Q: A lysine juts from a helix of the archaeal nascent polypeptide-associated complex protein, between acidic residues and a hydrophobic patch. How does an antibody Fv meet that surface?

The target: MMPGIDPKKMQALMKQMGIKQEEIDAIRVIIEKEDENIVIENPSVIKVNMSGSESWQITGDSKIEEKGISTEDISIVMEKTGVSEGEARKALEDSKGDLSEAIMGLSEE

The starting Fv: VH: QVQLVQSGAEVKKPGASVKVSCKAFGYTFTSHRIHWVRQAPGQGLEWVGWINPKNGNTNYAQKFQGRVTMTRDTSISTAYMELSRLRSDDTAVYYCARDYKSFGALDIWGQGTMVTVSS VL: DIQMTQSPSSVSASVGDRVTIACRASESIRFFLNWYQQRPGKAPQLLIYAANRLQSGVPSRFSGSGSGTDFTLTINSLQPEDFATYYCQQSLKIPLTFGGGTKLEIK

Backbone model:
């Protein structure tokens, strides 16, 4: 008997092997690294439990963001200080993502 | 040492305009935004707007848009707020205040200028 | 506009008491929350900025806490000069908005 890949048959086989799957309805996934974040918007997220060992399968388009530096934080610095986007980003990088330090550091005196 | 000194009290009739001055001492006038905040008798604090003395840019609370004008003269380190078409509910103490390092915390305040609008 | 709600509107206390004043924002203001003291007939004075940072020259009996929408000003061991009105203010978004104030009265 040649097995076909039927979603219901696959789920049944995985359940027989002690593998449980749950689809997670997520808006985004953030993978936080030491110096940057990987952000996946509108991802497909499946939680897999294999005999008590949990794993997550994530698919979608990713982008790199500076850790602790978001477009929102950049916008806040620009609005508060009047500097360019590049200057705001640099100030946030120099302050290691500390928003208040970036704002006050860009202000003289 | 660092201070903001405002012009004196004013009594106005409805429909008139008032212009309040705010002179800065002891710091670089162009390095900090100046905010204007008012307080009606027995009431809380209400933000009117700010001016950036470096470039003259302003931002006004929507409630005052079209009636308020904020200006400055950098040669004498002085900010101004003019409020037109005065009505009785504009009766308040008007404060100027300095922005702390662009944070929006107001670290130095003028002594206040009482503006009374009465018929 | 971000609405700032203070509670209580007034409180009676004695010298030496510990007092807390609450401030709630209608939406997250992160840490962009400042506290002011206003004595009768005087301009407000900045006490705390960025939620928990004490302004230079302010006694250490004043402290601030909170983030997001819920904030607290705490005054430990009240002194006679602390009887005043206290205001919170958000500085994240234009227009800047103040709480309604909390009047601290001597008991």

A: Every structure and binding verdict here comes from computation, not measurement. Numbering is sequential along each chain, and antibody residues are marked heavy or light. The lysine is target Lys80, which hydrogen-bonds to the backbone of light Ser91. Light Phe32 nestles among target Ile76, Lys80, Leu99 and Ile103, light Arg30 pairs with target Asp73, and CDR-H3 runs past target Ser100, Met104 and Ser107. Each trial is compared with the parent, the best design so far.

Q: Heavy R33Y/heavy F103A/light I94N: keep or toss?

A: Toss; predicted binding worsens greatly. In the parent, heavy Arg33 grazes target Glu79 and Lys80, heavy Phe103 rests on target Ser100, and light Ile94 makes no lasting contact. The variant cannot be placed reliably, and no single replacement can be blamed.

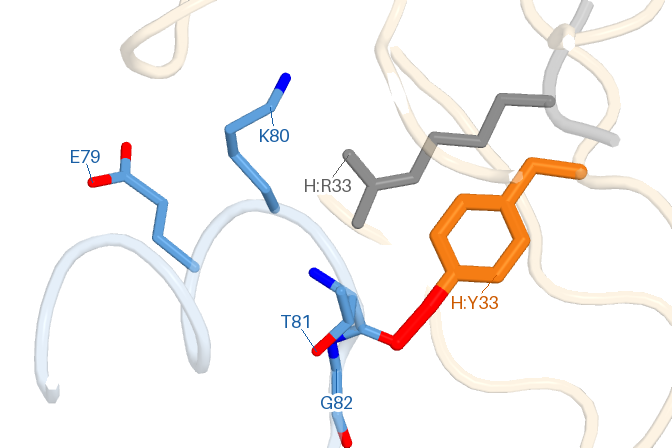
Heavy R33Y, with the old side chain gray and the new one orange, beside target Glu79, Lys80 and Thr81 in blue. Only one of the repeated predictions is pictured each time, with dashes for its possible hydrogen bonds; the text counts only contacts that most of the models share.

Q: Which way does affinity move with heavy F103L?

A: Upward, by prediction, making this the parent. The CDR-H3 side chain shifts from target Ser100 to Ile103 and Met104, probably better company for a hydrocarbon. Light Leu92 gains a backbone hydrogen bond to target Lys80, while heavy Tyr100 and light Tyr49 leave target Met104.

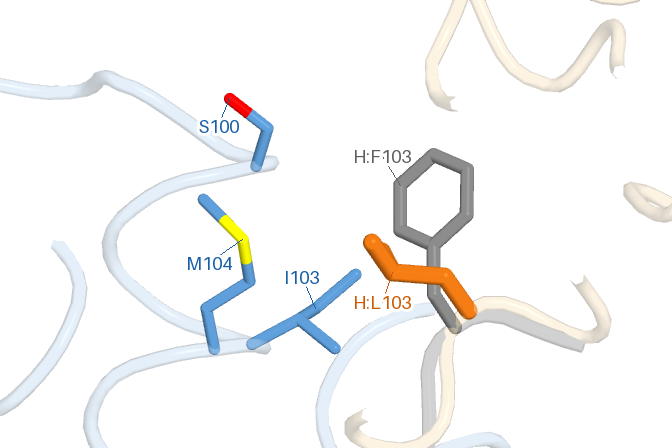
Heavy F103L with target Ser100, Ile103 and Met104.

Q: Does heavy H32R/heavy L103V/light F31Y hurt or help?

A: It hurts predicted binding. Heavy Arg32 loses the histidine's hydrogen bond to target Glu109, while heavy Val103 keeps the leucine's partners. Light Tyr31 bonds to the backbone of target Leu99 and Ser100, but of these packs against only Ser100. Light Phe32 also leaves target Ile76, and light Arg53 leaves target Ser100. The new polar contacts apparently fail to repay the losses.

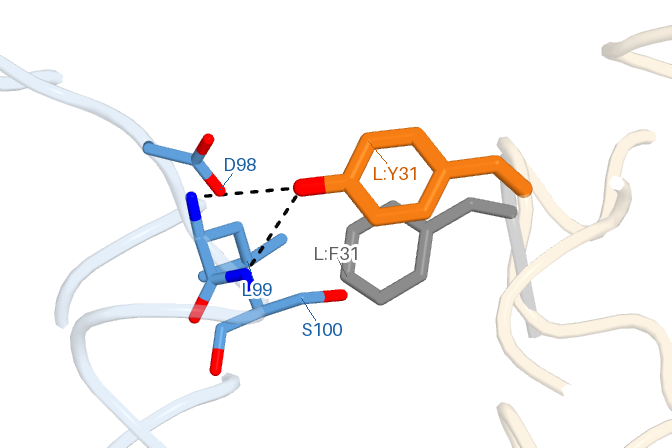
Light F31Y with target Asp98, Leu99 and Ser100.

Q: Is light F32Y an improvement?

A: No, a large predicted regression, with no dependable bound arrangement. This CDR-L1 ring sits against target Ile76, Lys80, Leu99 and Ile103. Tyrosine adds just a hydroxyl, which may find neither room nor a partner in such greasy surroundings.

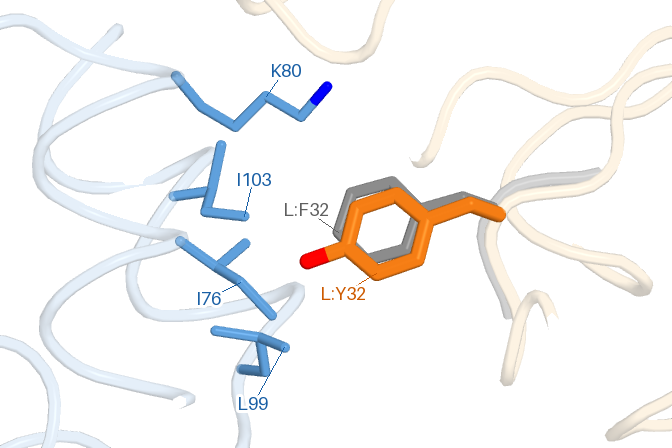
Light F32Y, laid onto the parent's pose, with target Ile76, Lys80, Leu99 and Ile103.

Q: Keep or toss heavy R33Y/light R30H?

A: Toss; computed binding is far worse. In the parent, heavy Arg33 hydrogen-bonds to the backbone of target Glu79, and light Arg30 forms a salt bridge with target Asp73. With rings replacing both long cations, no convincing complex emerges; either replacement could be responsible.

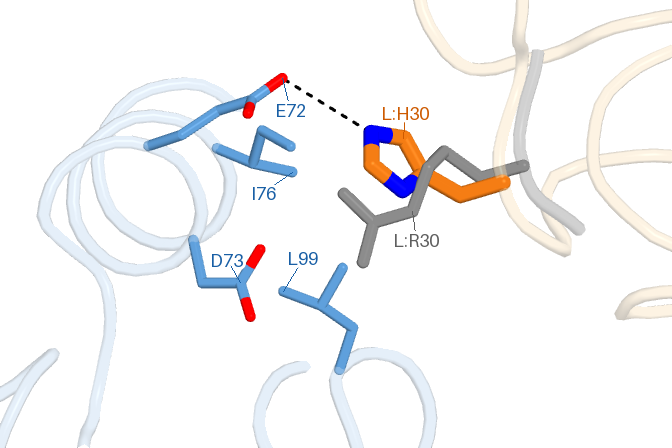
Light R30H with target Glu72, Asp73 and Ile76.

Q: Where does heavy S102I take affinity?

A: Steeply downward in the prediction. This CDR-H3 serine lies against target Lys80, hydrogen-bonding to its backbone and to target Ser107. Isoleucine lacks the hydroxyl, a plausible cause, though the variant's placement is too uncertain to inspect.

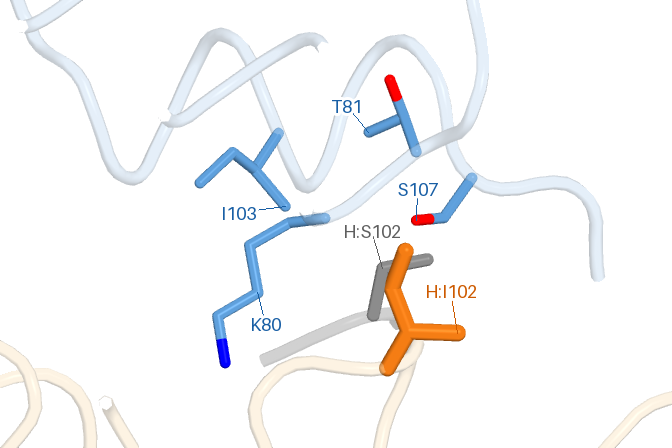
Heavy S102I with target Lys80, Thr81 and Ser107.

Q: Say whether heavy R33H hurts or helps.

A: It hurts modelled binding. The CDR-H1 arginine reaches the backbone of target Glu79, whereas histidine holds no consistent contact. It is probably too short, and, being mostly neutral, less attracted to an acidic neighborhood.

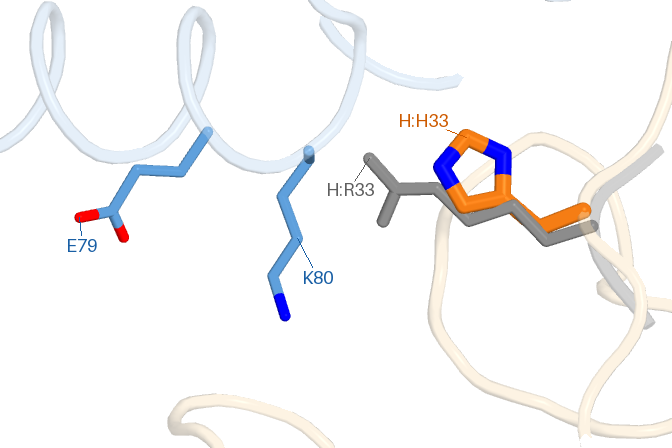
Heavy R33H with target Glu79 and Lys80.

Q: Does heavy S102P improve binding?

A: No, it is predicted to regress badly, with no trustworthy pose. Proline cannot donate hydrogen bonds as serine can to target Ser107 and the Lys80 backbone, and its ring may also distort the loop.

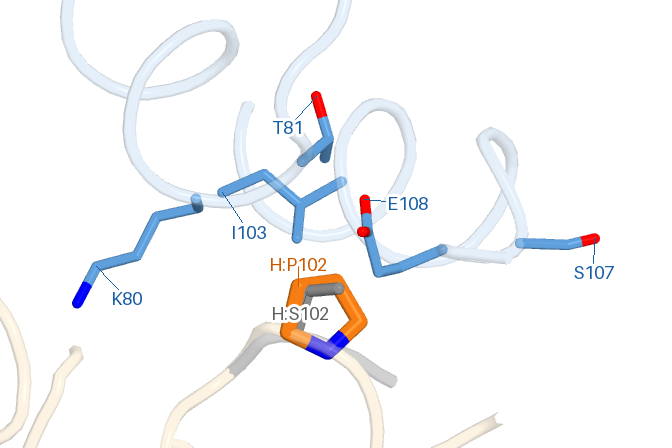
Heavy S102P with target Lys80, Thr81 and Ser107.

Q: Light F31I/light R53I: keep or toss?

A: Either; predicted binding is about the same, so the parent stays. Light Phe31 covers target Leu99 and Ser100, while isoleucine merely brushes Ser100. In CDR-L2, light Ile53 gives up the arginine's hydrogen bond to target Ser100 and salt bridge to Glu101. Heavy Leu103 picks up target Ser100, which may compensate, or the lost contacts may be worth little.

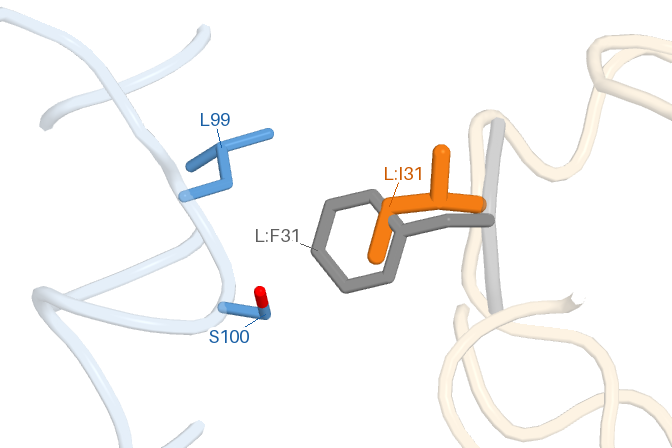
Light F31I with target Leu99 and Ser100.

Q: Which direction does affinity go with heavy L103N/light R30S/light L92F?

A: Far downward, as computed, leaving no credible complex. In the parent, heavy Leu103 meets target Ile103 and Met104, light Arg30 pairs with target Asp73, and light Leu92 touches target Ile76 and bonds to Lys80. Added polarity, lost charge and extra bulk, respectively, are all suspects.

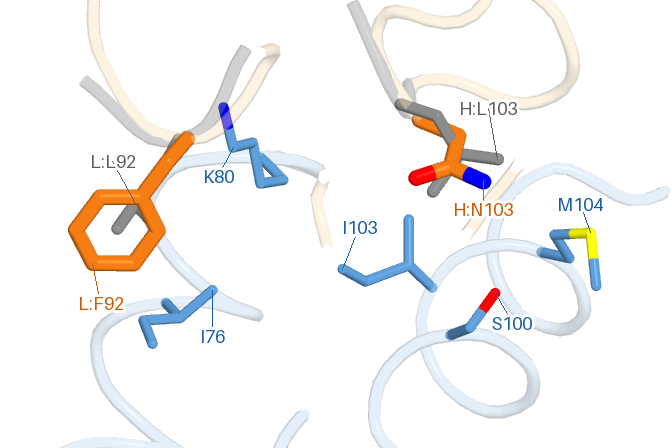
Heavy L103N/light L92F with target Ile76, Lys80, Ile103 and Met104.

Q: Does light R30H alone help or hurt?

A: It hurts predicted binding severely, and the Fv finds no reliable placement. A short, mostly uncharged histidine is unlikely to sustain the salt bridge from CDR-L1 to target Asp73. This replacement could by itself account for its earlier result alongside heavy R33Y.

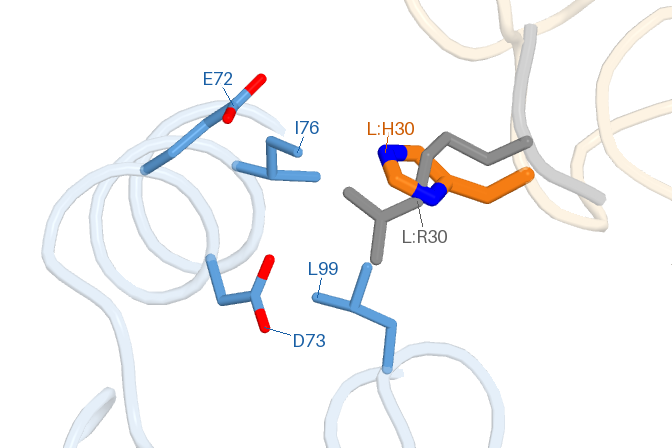
Light R30H near target Glu72, Asp73, Ile76 and Leu99.

Q: Is heavy H32S/light L96Y an improvement?

A: Yes, a predicted improvement, and it becomes the parent. In CDR-L3, light Tyr96 hydrogen-bonds to target Glu79 and Lys80, where leucine has no regular partner. Heavy Ser32 drops the histidine's bond to target Glu109, and light Leu92 loses its backbone bond to target Lys80. The tyrosine's reach and hydroxyl may help, but neither replacement is tested alone.

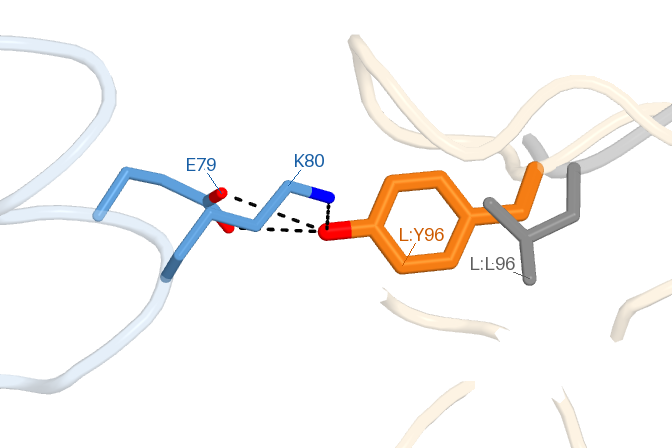
Light L96Y with target Glu79 and Lys80.

Q: Heavy R33H/heavy S102I/light F31I: keep or toss?

A: Toss; expected binding worsens. Heavy His33 loses the arginine's bonds to the backbone of target Glu79 and Lys80. Heavy Ile102 trades a hydrogen bond to target Ser107 for packing against Thr81 and Ser107, so isoleucine can fit in this setting. Light Ile31 keeps target Leu99 but not Ser100, and heavy Lys101 loses its backbone bond to target Ser107. Gains elsewhere seem insufficient: heavy Lys54 pairs with target Glu108, light Arg53 with target Asp98, and heavy Leu103 touches target Ser100.

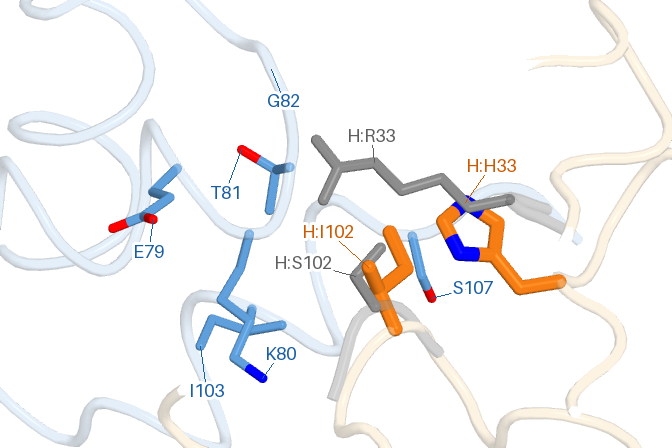
Heavy R33H/heavy S102I with target Glu79, Lys80, Thr81 and Ser107.

Q: How does affinity move with heavy N57A/heavy D99G/heavy L106F?

A: Upward in the model, and all three are carried forward. None of these positions, the first in CDR-H2 and the others in CDR-H3, steadily touches the target before or after. Light Leu92 regains its backbone bond to target Lys80. A change in loop shape is possible, but the contacts explain little.

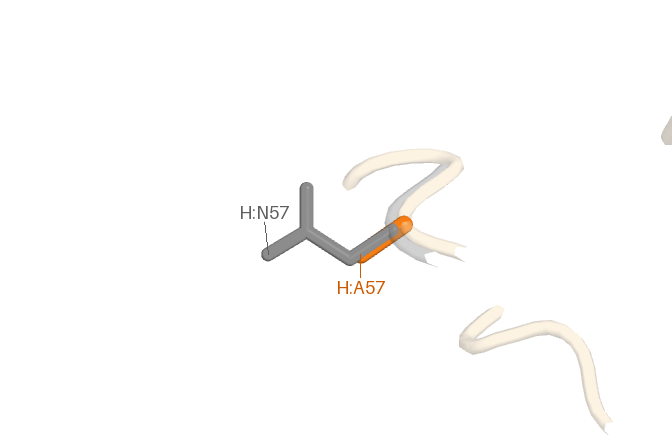
Heavy N57A, with no target residue close enough to draw.

Q: Say whether heavy S102A/heavy L103I/light R53Q helps or hurts.

A: It hurts greatly, by prediction. Heavy Ala102 leans on target Lys80 and Thr81 instead of hydrogen-bonding to Ser107. Heavy Ile103 keeps target Met104 but loses target Ile103, and light Gln53 lets go of target Ser100 and Glu101. Light Tyr49 takes over from heavy Lys101 at target Met104, and light Leu92 loses its bond to target Lys80. Since losing light Arg53 is tolerated in an earlier trial, the CDR-H3 replacements are the likelier causes.

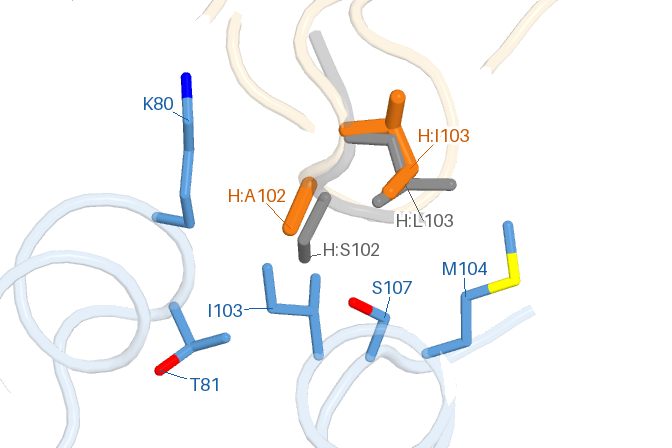
Heavy S102A/heavy L103I with target Lys80, Ile103, Met104 and Ser107.

Q: Does heavy L103W/light Y96F improve on the parent?

A: No, a large computed regression, without a believable pose. Tryptophan may be too bulky for the leucine's place against target Ile103 and Met104, while phenylalanine lacks the hydroxyl that bonds to target Lys80. Their effects cannot be separated.

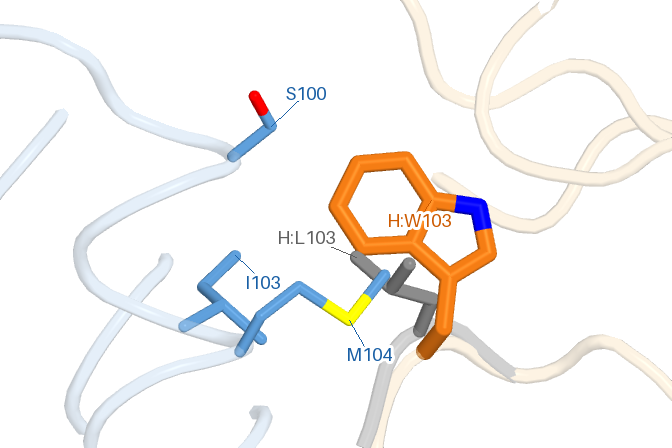
Heavy L103W with target Ser100, Ile103 and Met104.

Q: Keep or toss light R30Y/light I94H?

A: Toss; predicted binding falls sharply, and the docking becomes uncertain. Light Ile94 only skims target Glu79, whereas light Arg30 makes the salt bridge to target Asp73. Losing that charge is the more probable explanation, consistent with light R30H.

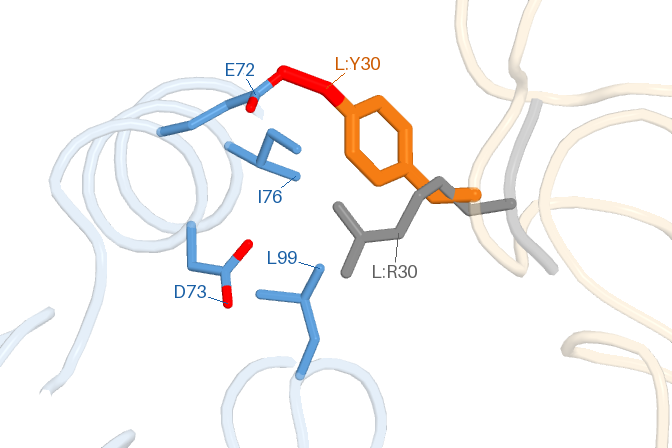
Light R30Y with target Glu72, Asp73 and Ile76.

Q: Which design comes out best?

A: The one carrying heavy H32S/N57A/D99G/F103L/L106F and light L96Y. It is predicted to bind far better than the start, with moderate confidence in its interface.

Its sequence: VH: QVQLVQSGAEVKKPGASVKVSCKAFGYTFTSSRIHWVRQAPGQGLEWVGWINPKNGATNYAQKFQGRVTMTRDTSISTAYMELSRLRSDDTAVYYCARGYKSLGAFDIWGQGTMVTVSS VL: DIQMTQSPSSVSASVGDRVTIACRASESIRFFLNWYQQRPGKAPQLLIYAANRLQSGVPSRFSGSGSGTDFTLTINSLQPEDFATYYCQQSLKIPYTFGGGTKLEIK

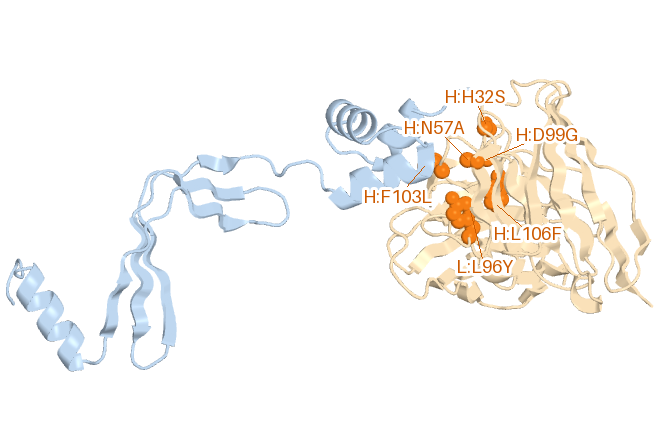
The whole final complex, target pale blue and binder pale orange, with side chains that differ from the start as orange spheres.

Q: What does this target want from a binder?

A: The predictions favor a closely fitted hydrophobic center: phenylalanine at light 32 against target Ile76, Leu99 and Ile103, and leucine at heavy 103 against target Ile103 and Met104. Around it they favor arginine at light 30 for target Asp73, arginine at heavy 33 for the backbone of target Glu79, and serine at heavy 102 for target Ser107. Target Lys80 is met by the backbones of light Ser91 and Leu92 and by light Tyr96, whose benefit is seen only together with heavy H32S. Light 31 and 53 look more forgiving, at least when both become isoleucine.

They argue against adding a hydroxyl at light 32, removing the one at heavy 102, or swapping the arginine at light 30 or heavy 33 for a ring. Every move away from leucine at heavy 103 also fares worse, though always alongside other replacements.